The target is an HTH merR-type domain-containing protein from Actinomycetes.

Target sequence: MKIGELSRRTGVSVRSLRYYEQKHMLASERTAGGHREYPEAAVDRVILIQQLFAAGLCGEKIASLLPCMRDHDGGPAETATPWLVEQLKQERQRIDRSIQDLRYTREVLDEVIAAAAR

Starting nanobody sequence, numbered sequentially along the chain: QVQLVETGGGLVQPGGSLRLSCTASGFSIRYSYMRWVRQAPGKGLEWLSGINGFNGIKTYADSVKGRFTISRDNAKNTLYLQMNSLQPDDTAVYFCAAPAFLLLAGDLFGYGKSYWGQGTQVTVSS

In silico complex, binder last:
């Protein structure tokens, strides 16, 4: 499919899709006319990239993880490597620490609000 | 446990309308790519519409654009498909789907996989 159809199928802008290609998260092939073409599996690849961003991973981390996820042009991966599992656990731990920091910040703000209302 | 349950199918006359619902449990649809797919008798799966939970953008296949409207209620964890101007060739089992990546350790490697509901039958006939 063309990049415009991939954009329509996923709801992801053409600019974002080109960014994913630039960062080596998404691959296309050029036709004889020089147009980008994507396999059907590219739809699932784009969605996976969005899910990793939504999980709080930055583009650099996503690009480092994707080769280890056994991408078969959107086909199911058979297994995870222990290295990939450990990387994802580390990201979860970072998110957990950030949640605790935000909870503490909210508690401090609540105390300031209560003091100001006296 | 992830579960998707479609409701709202039935028999309708040509030109009629139906509203399908898909209630999700075990995950939040807010940050998912929810979609509607149908399978007509003796045919393969046809993607109809999707809503990207990350940006709210709704997309449609050319075959249903202008007749079908996808929507969601994040508070009820429910996806909808409003189907207008139904014709006999819209007769199919209608499924909602979500990417499997959202939920399970080990399922990161099956990102081409989706969770599906059991489907709801829509029959358009006089």
């Amino acid at each position: 499919m063309k990049i415009g159809e991939l954009s329509r199928r996923t709801g992801v802008s053409v600019r974002s899709l080109r960014y994913y290609e630039q960062k080596h998260m998404l691959a296309s092939e050029r036709t004889a006319g020089g147009h980008r073409e994507y396999p059907e599996a590219a739809v699932d690849r784009v969605i996976l990239i969005q899910q990793l961003f939504a999980a709080g991973l930055c583009g650099e981390k996503i690009a480092s993880l994707l080769p280890c996820m056994r991408d078969h042009d959107g086909g199911p991966a058979e297994t995870a490597t222990p290295w990939l599992v450990e990387q994802l656990k580390q990201e979860r731990q970072r998110i957990d620490r950030s949640i605790q920091d935000l909870r503490y910040t909210r508690e401090v703000l609540d105390e300031v609000i209560a003091a100001a209302a006296r | 446990q992830v579960q998707l349950v479609e409701t709202g199918g039935g028999l309708v006359q040509p030109g009629g309308s139906l509203r399908l619902s898909c209630t999700a449990s075990g995950f939040s649809i807010r940050y998912s790519y929810m979609r509607w797919v149908r399978q007509a008798p003796g045919k393969g799966l046809e993607w109809l519409s999707g809503i990207n939970g990350f940006n709210g953008i709704k997309t449609y296949a050319d075959s249903v654009k202008g007749r079908f409207t996808i929507s969601r209620d994040n508070a009820k964890n429910t996806l909808y498909l409003q189907m207008n101007s139904l014709q006999p060739d819209d007769t199919a089992v209608y499924f909602c789907a979500a990417p499997a990546f959202l939920l399970l350790a080990g399922d990161l490697f099956g990102y081409g996989k989706s969770y599906w509901g059991q489907g709801t039958q829509v029959t358009v006939s006089s």

None of the binders described here has been made or assayed, and all structures and effects on binding are computed predictions.

## Variant 1: F101L and F109L

Two phenylalanines in the binder's CDR3 become leucine. In the starting design, F101 rests against target L48 and Q51, and F109 against target T79 and A80. Predicted affinity is essentially unchanged, so the starting design remains the current lead. L101 only grazes target Q51, while L109 brushes target A77, E78 and A80. Since looser packing costs so little, neither aromatic ring appears essential.

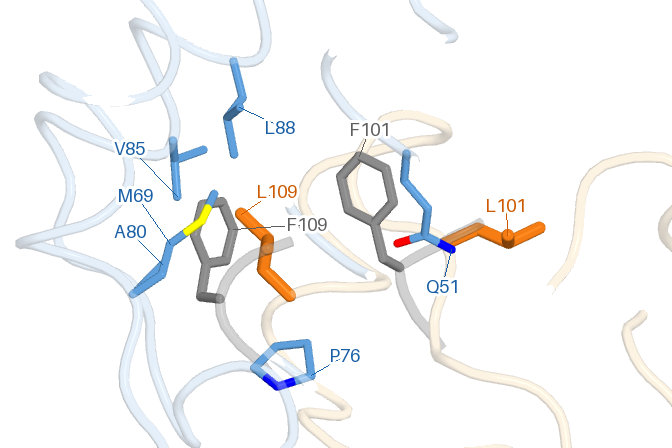
F109L and F101L near target Q51, A80 and V85, with the old binder laid onto the new pose; old side chains are gray, new ones orange and target residues blue. Here and below, any dashes link polar atoms that lie close in one sampled model; the text follows the consensus of the predictions, so the two can differ.

## Variant 2: F109E

Binder F109, which lies against target T79 and A80, is replaced by glutamate. Computed binding holds level, and the substitution is not kept. E109 makes no stable contact with the target, although binder Y33 gains packing against target R9. The ring at position 109 evidently contributes little net benefit.

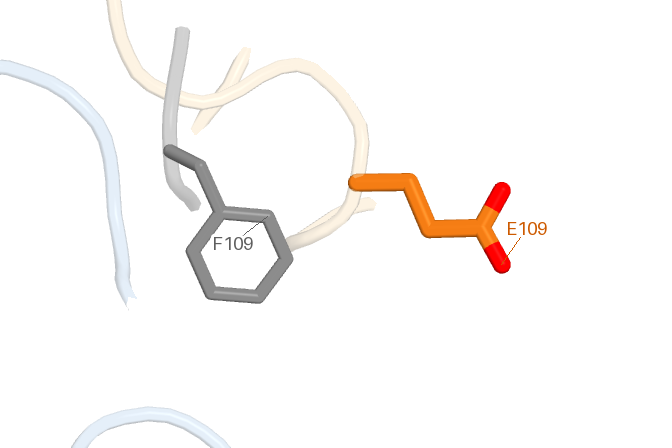
F109E, with the old binder laid onto the new pose and no target residue near enough to be drawn.

## Variant 3: N52I, F54G, F101S and G112L

Four substitutions span CDR2 and CDR3. Binder N52 hydrogen-bonds to target Q50 and the backbone of target T10, and F54 covers target Q50, Q51 and A54. In CDR3, F101 meets target L48 and Q51, while G112 just reaches target D44. Predicted affinity decreases, and the current lead stands. The variant cannot be placed reliably on the target, so its contacts are unknown. Losing both polar and aromatic contacts in CDR2 is a plausible cause, but no single substitution can be blamed.

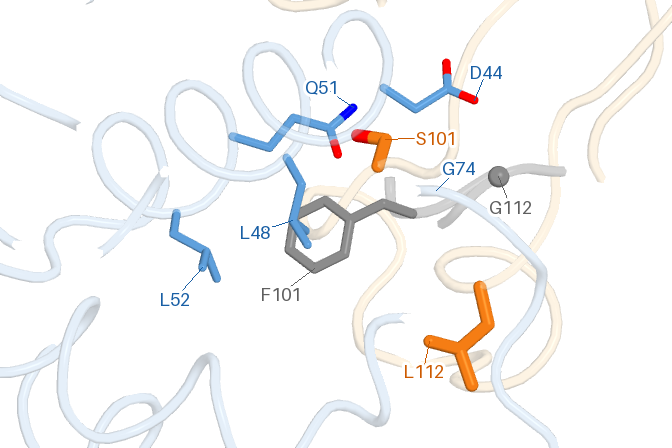
G112L and F101S near target D44, L48 and Q51, with the variant laid onto the earlier design's pose.

## Variant 4: N52S

Serine replaces binder N52, the CDR2 residue that links the target's T10 backbone and Q50. This substitution is expected to hurt binding and is dropped. No dependable pose emerges. Serine is polar, but its short side chain probably cannot span the partners that the asparagine amide reaches.

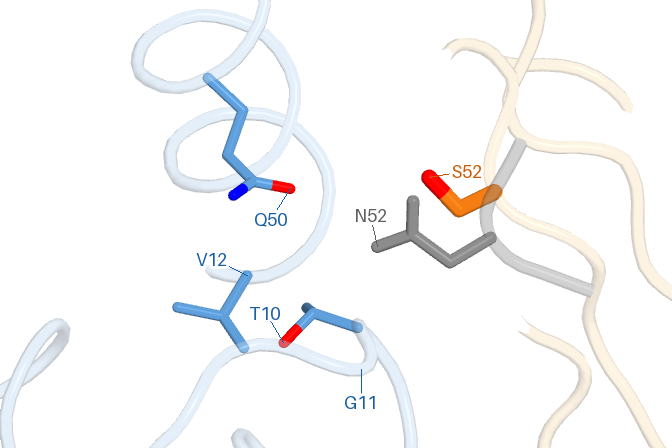
N52S beside target T10, G11, V12 and Q50.

## Variant 5: P99L and A100P

These substitutions move a proline one place along CDR3 and put leucine where it stood. Binder P99 makes only glancing contact with target I47, and A100 has no consistent partner. Computed binding goes up, and this variant becomes the current lead.

The binder shifts so that L99 packs against target D44 and I47, and the P100 backbone hydrogen-bonds to target Q51. Target D44 also gains a salt bridge from binder R35 and a hydrogen bond from binder S114. Binder Y33 now reaches target V43, while F101 leaves target L48. Leucine may supply useful nonpolar surface while proline shapes the loop, although their contributions cannot be separated.

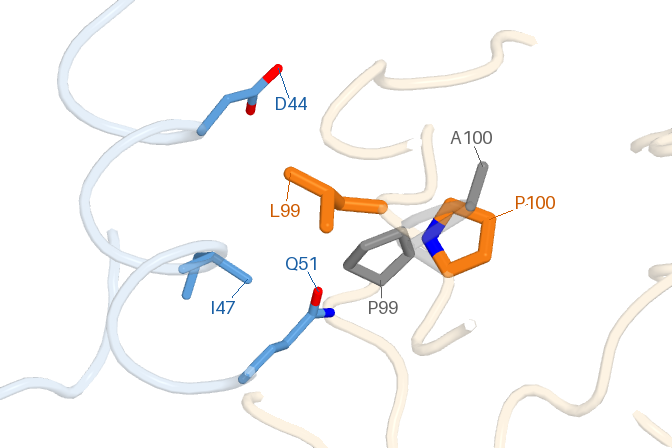
P99L and A100P with target D44, I47 and Q51.

## Variant 6: P100M and G112Q

Methionine replaces binder P100, whose backbone bonds to target Q51, and glutamine replaces G112, which skims target D44 and L48. Predicted affinity decreases sharply, and neither substitution is retained. The modelled complex is too uncertain to interpret. Proline restricts the backbone and glycine permits unusual turns, so replacing both may disturb the shape of CDR3.

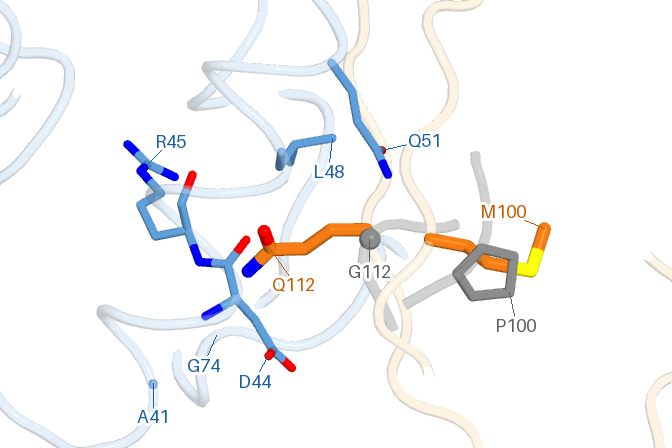
G112Q and P100M near target D44, L48 and Q51, with the variant laid onto the earlier design's pose.

## Variant 7: L99M and P100W

Binder L99, seated against target D44 and I47, becomes methionine, and P100, the backbone partner of target Q51, becomes tryptophan. Computed binding goes down, leaving the current lead in place. Without a trustworthy pose the cause is uncertain, but a bulky indole in place of proline could alter the loop where it meets the target helix.

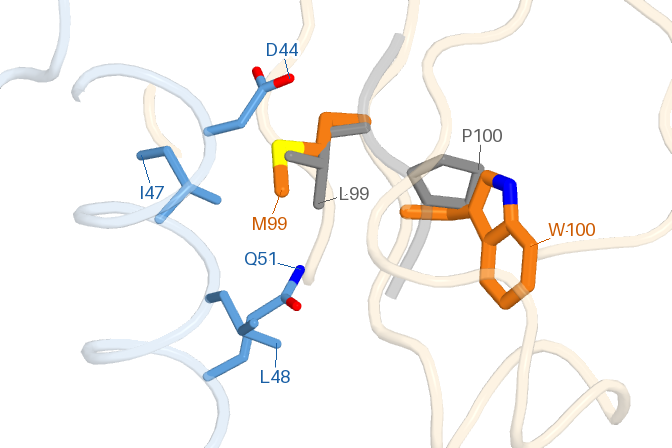
L99M and P100W with target D44, I47, L48 and Q51.

## Variant 8: F54R and P100L

Arginine replaces binder F54, which lies across target Q50, Q51 and A54, and leucine replaces P100, whose backbone bonds to target Q51. The pair is predicted to diminish binding greatly and is discarded. No reliable arrangement of the complex is found. Proline loss is shared with the previous two variants, suggesting that it matters, though exchanging a packed ring for a charge may add its own penalty.

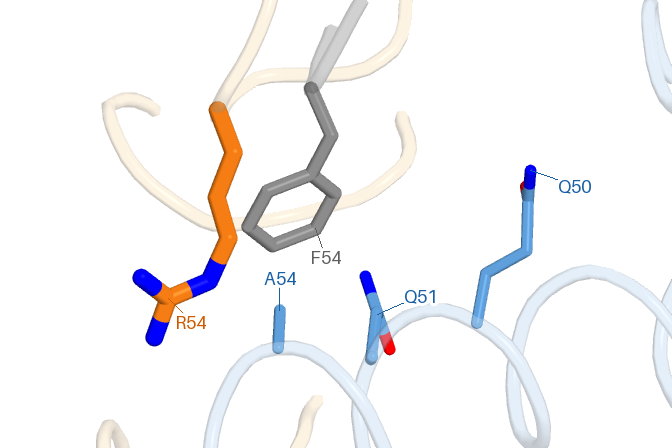
F54R beside target Q50, Q51 and A54.

## Variant 9: N52S

N52S is now made in the design carrying L99 and P100, where binder N52 still bonds to the target's T10 backbone and Q50. Predicted affinity decreases, so asparagine stays. The binder's placement is again unresolved. The same result with two different CDR3 sequences supports a need for the reach and hydrogen-bonding pattern of the amide.

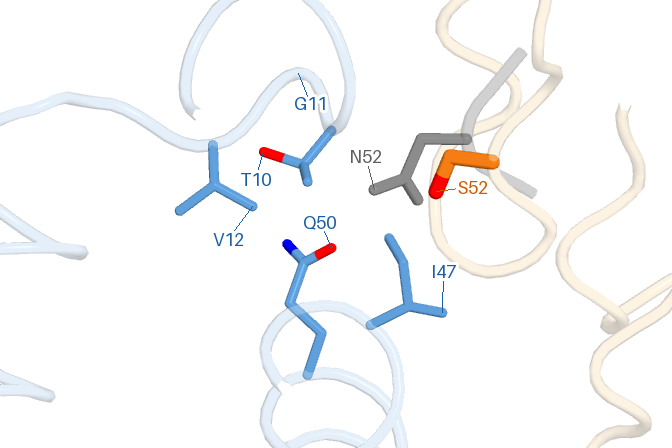
N52S with target T10, G11, V12, I47 and Q50.

## Variant 10: P100Y, F109L, G110K and Y111M

Four CDR3 residues change together. In the current lead, P100 bonds through its backbone to target Q51, and F109 has no persistent contact. G110 lightly touches target A77, and Y111 brushes target L48, Q51 and P76. Computed binding goes down, and the set is rejected. M111 packs against target M69, but Y100 only grazes target Q51, L109 skims target A77, T79 and A80, and K110 finds no regular partner. The lost backbone bond at position 100 may outweigh the new packing.

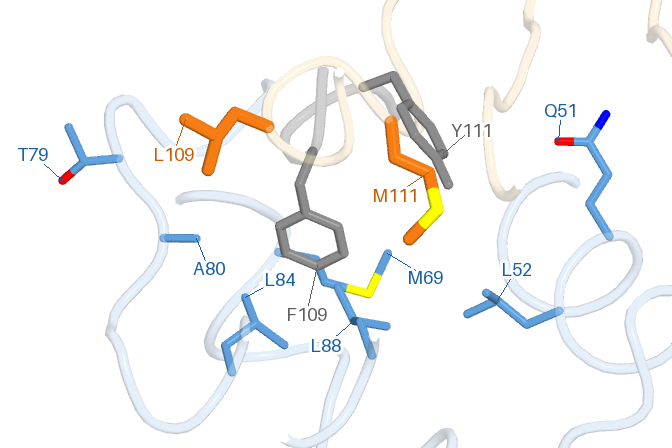
Y111M and F109L among target L52, M69, T79, A80 and L88.

## Variant 11: I57N and L99M

Binder I57, in slight contact with target G11, becomes asparagine, and L99, against target D44 and I47, becomes methionine. Predicted affinity stays about the same, and the current lead is kept. N57 hydrogen-bonds to the target G11 backbone. M99 preserves leucine's contacts and adds packing and a backbone bond to target Q51. These extra contacts bring no clear gain, perhaps because the new bonds merely replace bonds to water. The apparent tolerance of methionine also points to P100W as the likelier problem in variant 7.

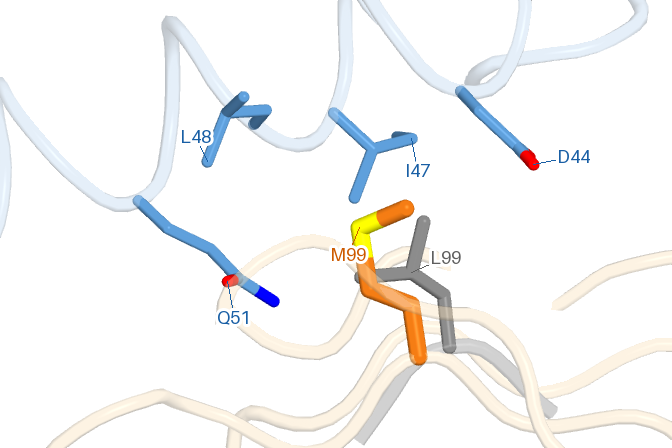
L99M with target D44, I47, L48 and Q51.

## Variant 12: N55R

In CDR2, binder N55 hydrogen-bonds to the backbone of target G11. Replacing it with arginine is predicted to diminish binding, and the change is not adopted. The resulting pose is too doubtful to assign contacts. A long, positive side chain may be poorly suited to a close backbone contact, particularly near target R8 and R9.

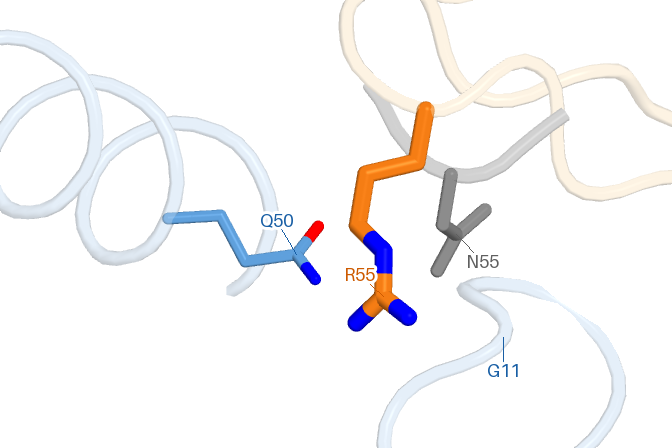
N55R beside target G11 and Q50.

## Variant 13: Y111F

This substitution removes the hydroxyl from binder Y111, which only brushes target L48, Q51 and P76. Predicted affinity increases, making this variant the current lead. F111 nestles among target L48, L52 and L88, and binder L99 gains contact with target L48. These leucine side chains offer a hydroxyl no bonding partner, so its removal probably lets the ring settle into the hydrophobic patch without burying a polar group.

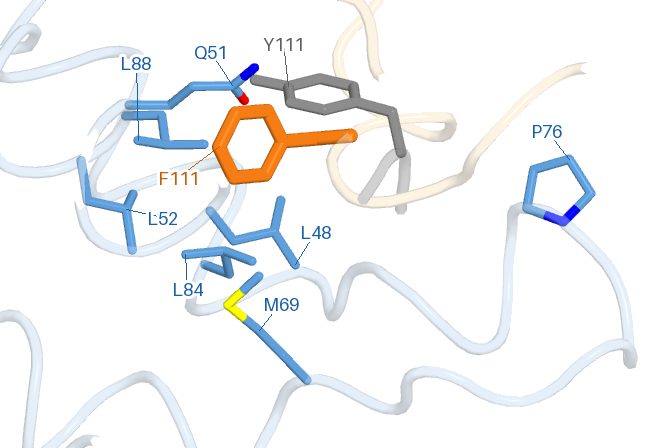
Y111F among target L48, Q51, L52, M69 and L88.

## Variant 14: S114T

Threonine replaces binder S114, a hydrogen-bond partner of target D44. Computed binding shows little change, and the current lead stays as it is. T114 makes the same bond, which suggests that the hydroxyl is the useful feature and the added methyl is simply tolerated.

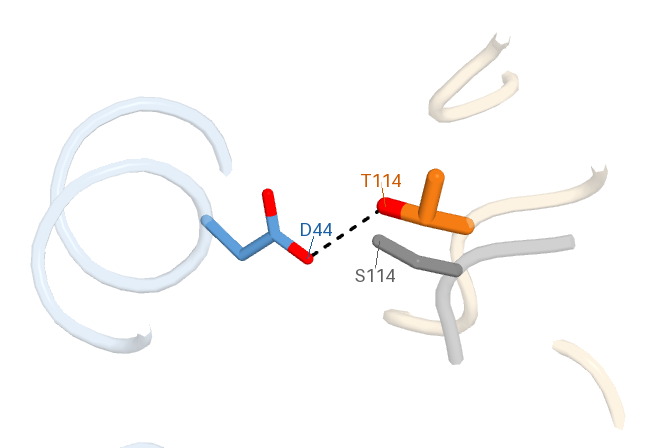
S114T beside target D44.

## Variant 15: A105S, F109S, G110D and S114T

Four CDR3 positions receive small polar or acidic residues. Binder A105 and G110 have no lasting target contacts, F109 now grazes target V85, and S114 bonds to target D44. The combination is predicted to boost binding, and all four substitutions enter the current lead.

S109 forms a backbone-to-backbone hydrogen bond with target A80, and T114 keeps its bond to target D44. S105 and D110 lightly touch target R92 and T79, respectively. Unchanged binder residues also engage target R92: L102 and G106 through backbone bonds, and L108 through packing. The gain therefore seems to come from how the loop lies against the target. S114T is neutral alone, which implicates the other substitutions without distinguishing among them.

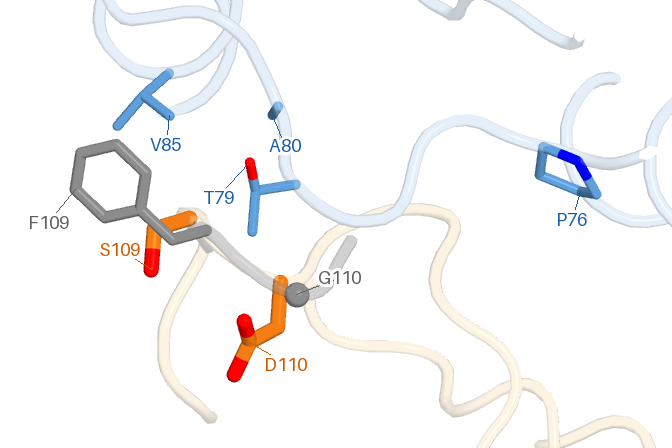
F109S and G110D with target P76, T79, A80 and V85.

## Variant 16: F54H, F111G, G112A and T114G

These substitutions fall in CDR2 and CDR3. Binder F54 covers target Q50, Q51 and A54, while F111 sits among target L48, L52, M69 and L88. G112 skims target L48 and A77, and T114 bonds to target D44. Computed binding goes down steeply, and the variant is set aside.

In a shifted pose, H54 retains packing only with target A54, G111 and G114 lose stable contact, and A112 just reaches target H72. Binder L99 leaves target L48, and the L102 and L103 backbones release target R92. New contacts from L102 to target L48 and Q51, and from L108 to target L84, apparently do not compensate. Removing the F111 ring is a likely contributor, though its effect is not isolated.

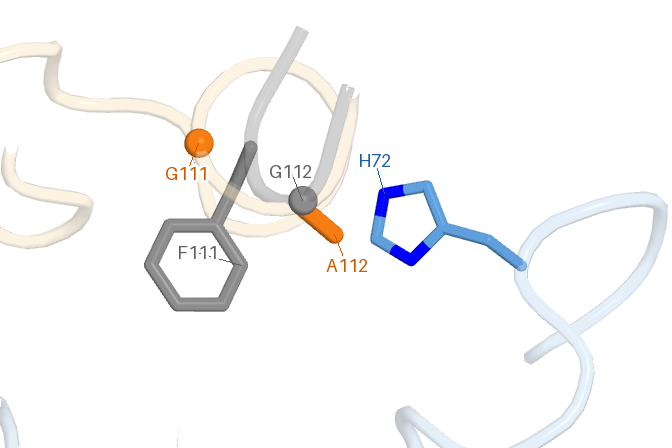
F111G and G112A near target H72, with the old binder laid onto the new pose.

## Variant 17: S105Q and G112D

Binder S105, which brushes target R92, becomes glutamine, and G112, in light contact with target L48 and A77, becomes aspartate. The pair is expected to hurt binding and is not carried forward. Q105 has no steady partner, and D112 presses against target L48. The backbones of binder L102 and L103 lose their bonds to target R92, and L103 leaves target L52. A carboxylate beside leucine is chemically unfavorable and may displace the loop, although the longer residue at 105 could also contribute.

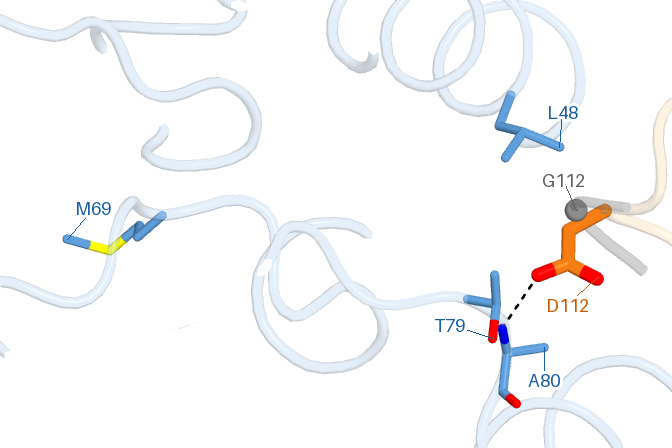
G112D with target L48, M69, T79 and A80.

## The resulting design

The best design overall is variant 15, which carries P99L, A100P, A105S, F109S, G110D, Y111F and S114T. Its predicted binding is far better than that of the starting nanobody, and its interface is modelled with moderate confidence.

Final sequence: QVQLVETGGGLVQPGGSLRLSCTASGFSIRYSYMRWVRQAPGKGLEWLSGINGFNGIKTYADSVKGRFTISRDNAKNTLYLQMNSLQPDDTAVYFCAALPFLLLSGDLSDFGKTYWGQGTQVTVSS

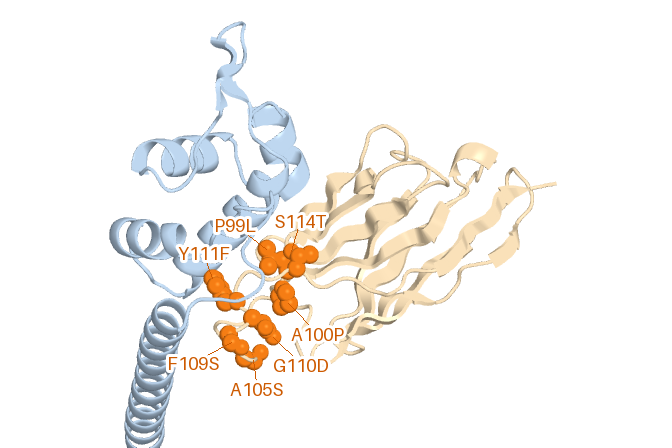
The whole final complex, with the target pale blue, the binder pale orange and the side chains that differ from the start shown as orange spheres.

## What the target wants from a binder

Along target R8 to G11, the predictions favor polar groups that meet the backbone. Binder Y33, N52, N55 and T59 supply these, and asparagine is preferred over serine at 52 and over arginine at 55. The binder's framework adds W47 against target R9, along with a Y60 backbone bond and a D62 salt bridge to target R8, although these positions are never varied.

On the helix running from target V43 to A55, the favored design places aromatic F54 over target Q50, Q51 and A54, and an aliphatic residue at binder position 99 against target I47 and L48. It keeps proline at 100, whose backbone meets target Q51. Target D44 is matched by binder R35 and a hydroxyl at 114, from either serine or threonine.

The hydrophobic patch of target L48, L52, M69 and L88 is predicted to prefer phenylalanine to tyrosine at binder position 111, with binder L103, L104 and L108 extending the nonpolar contact. The favored CDR3 also presents its backbone to target A80 and R92, and needs no aromatic ring at 109.

The predictions argue against replacing N52 or N55 in the ways tried. On evidence from combined substitutions only, they also disfavor large residues at 100, loss of the phenyl rings at 54 and 111, and replacement of the glycine at 112 beside target L48.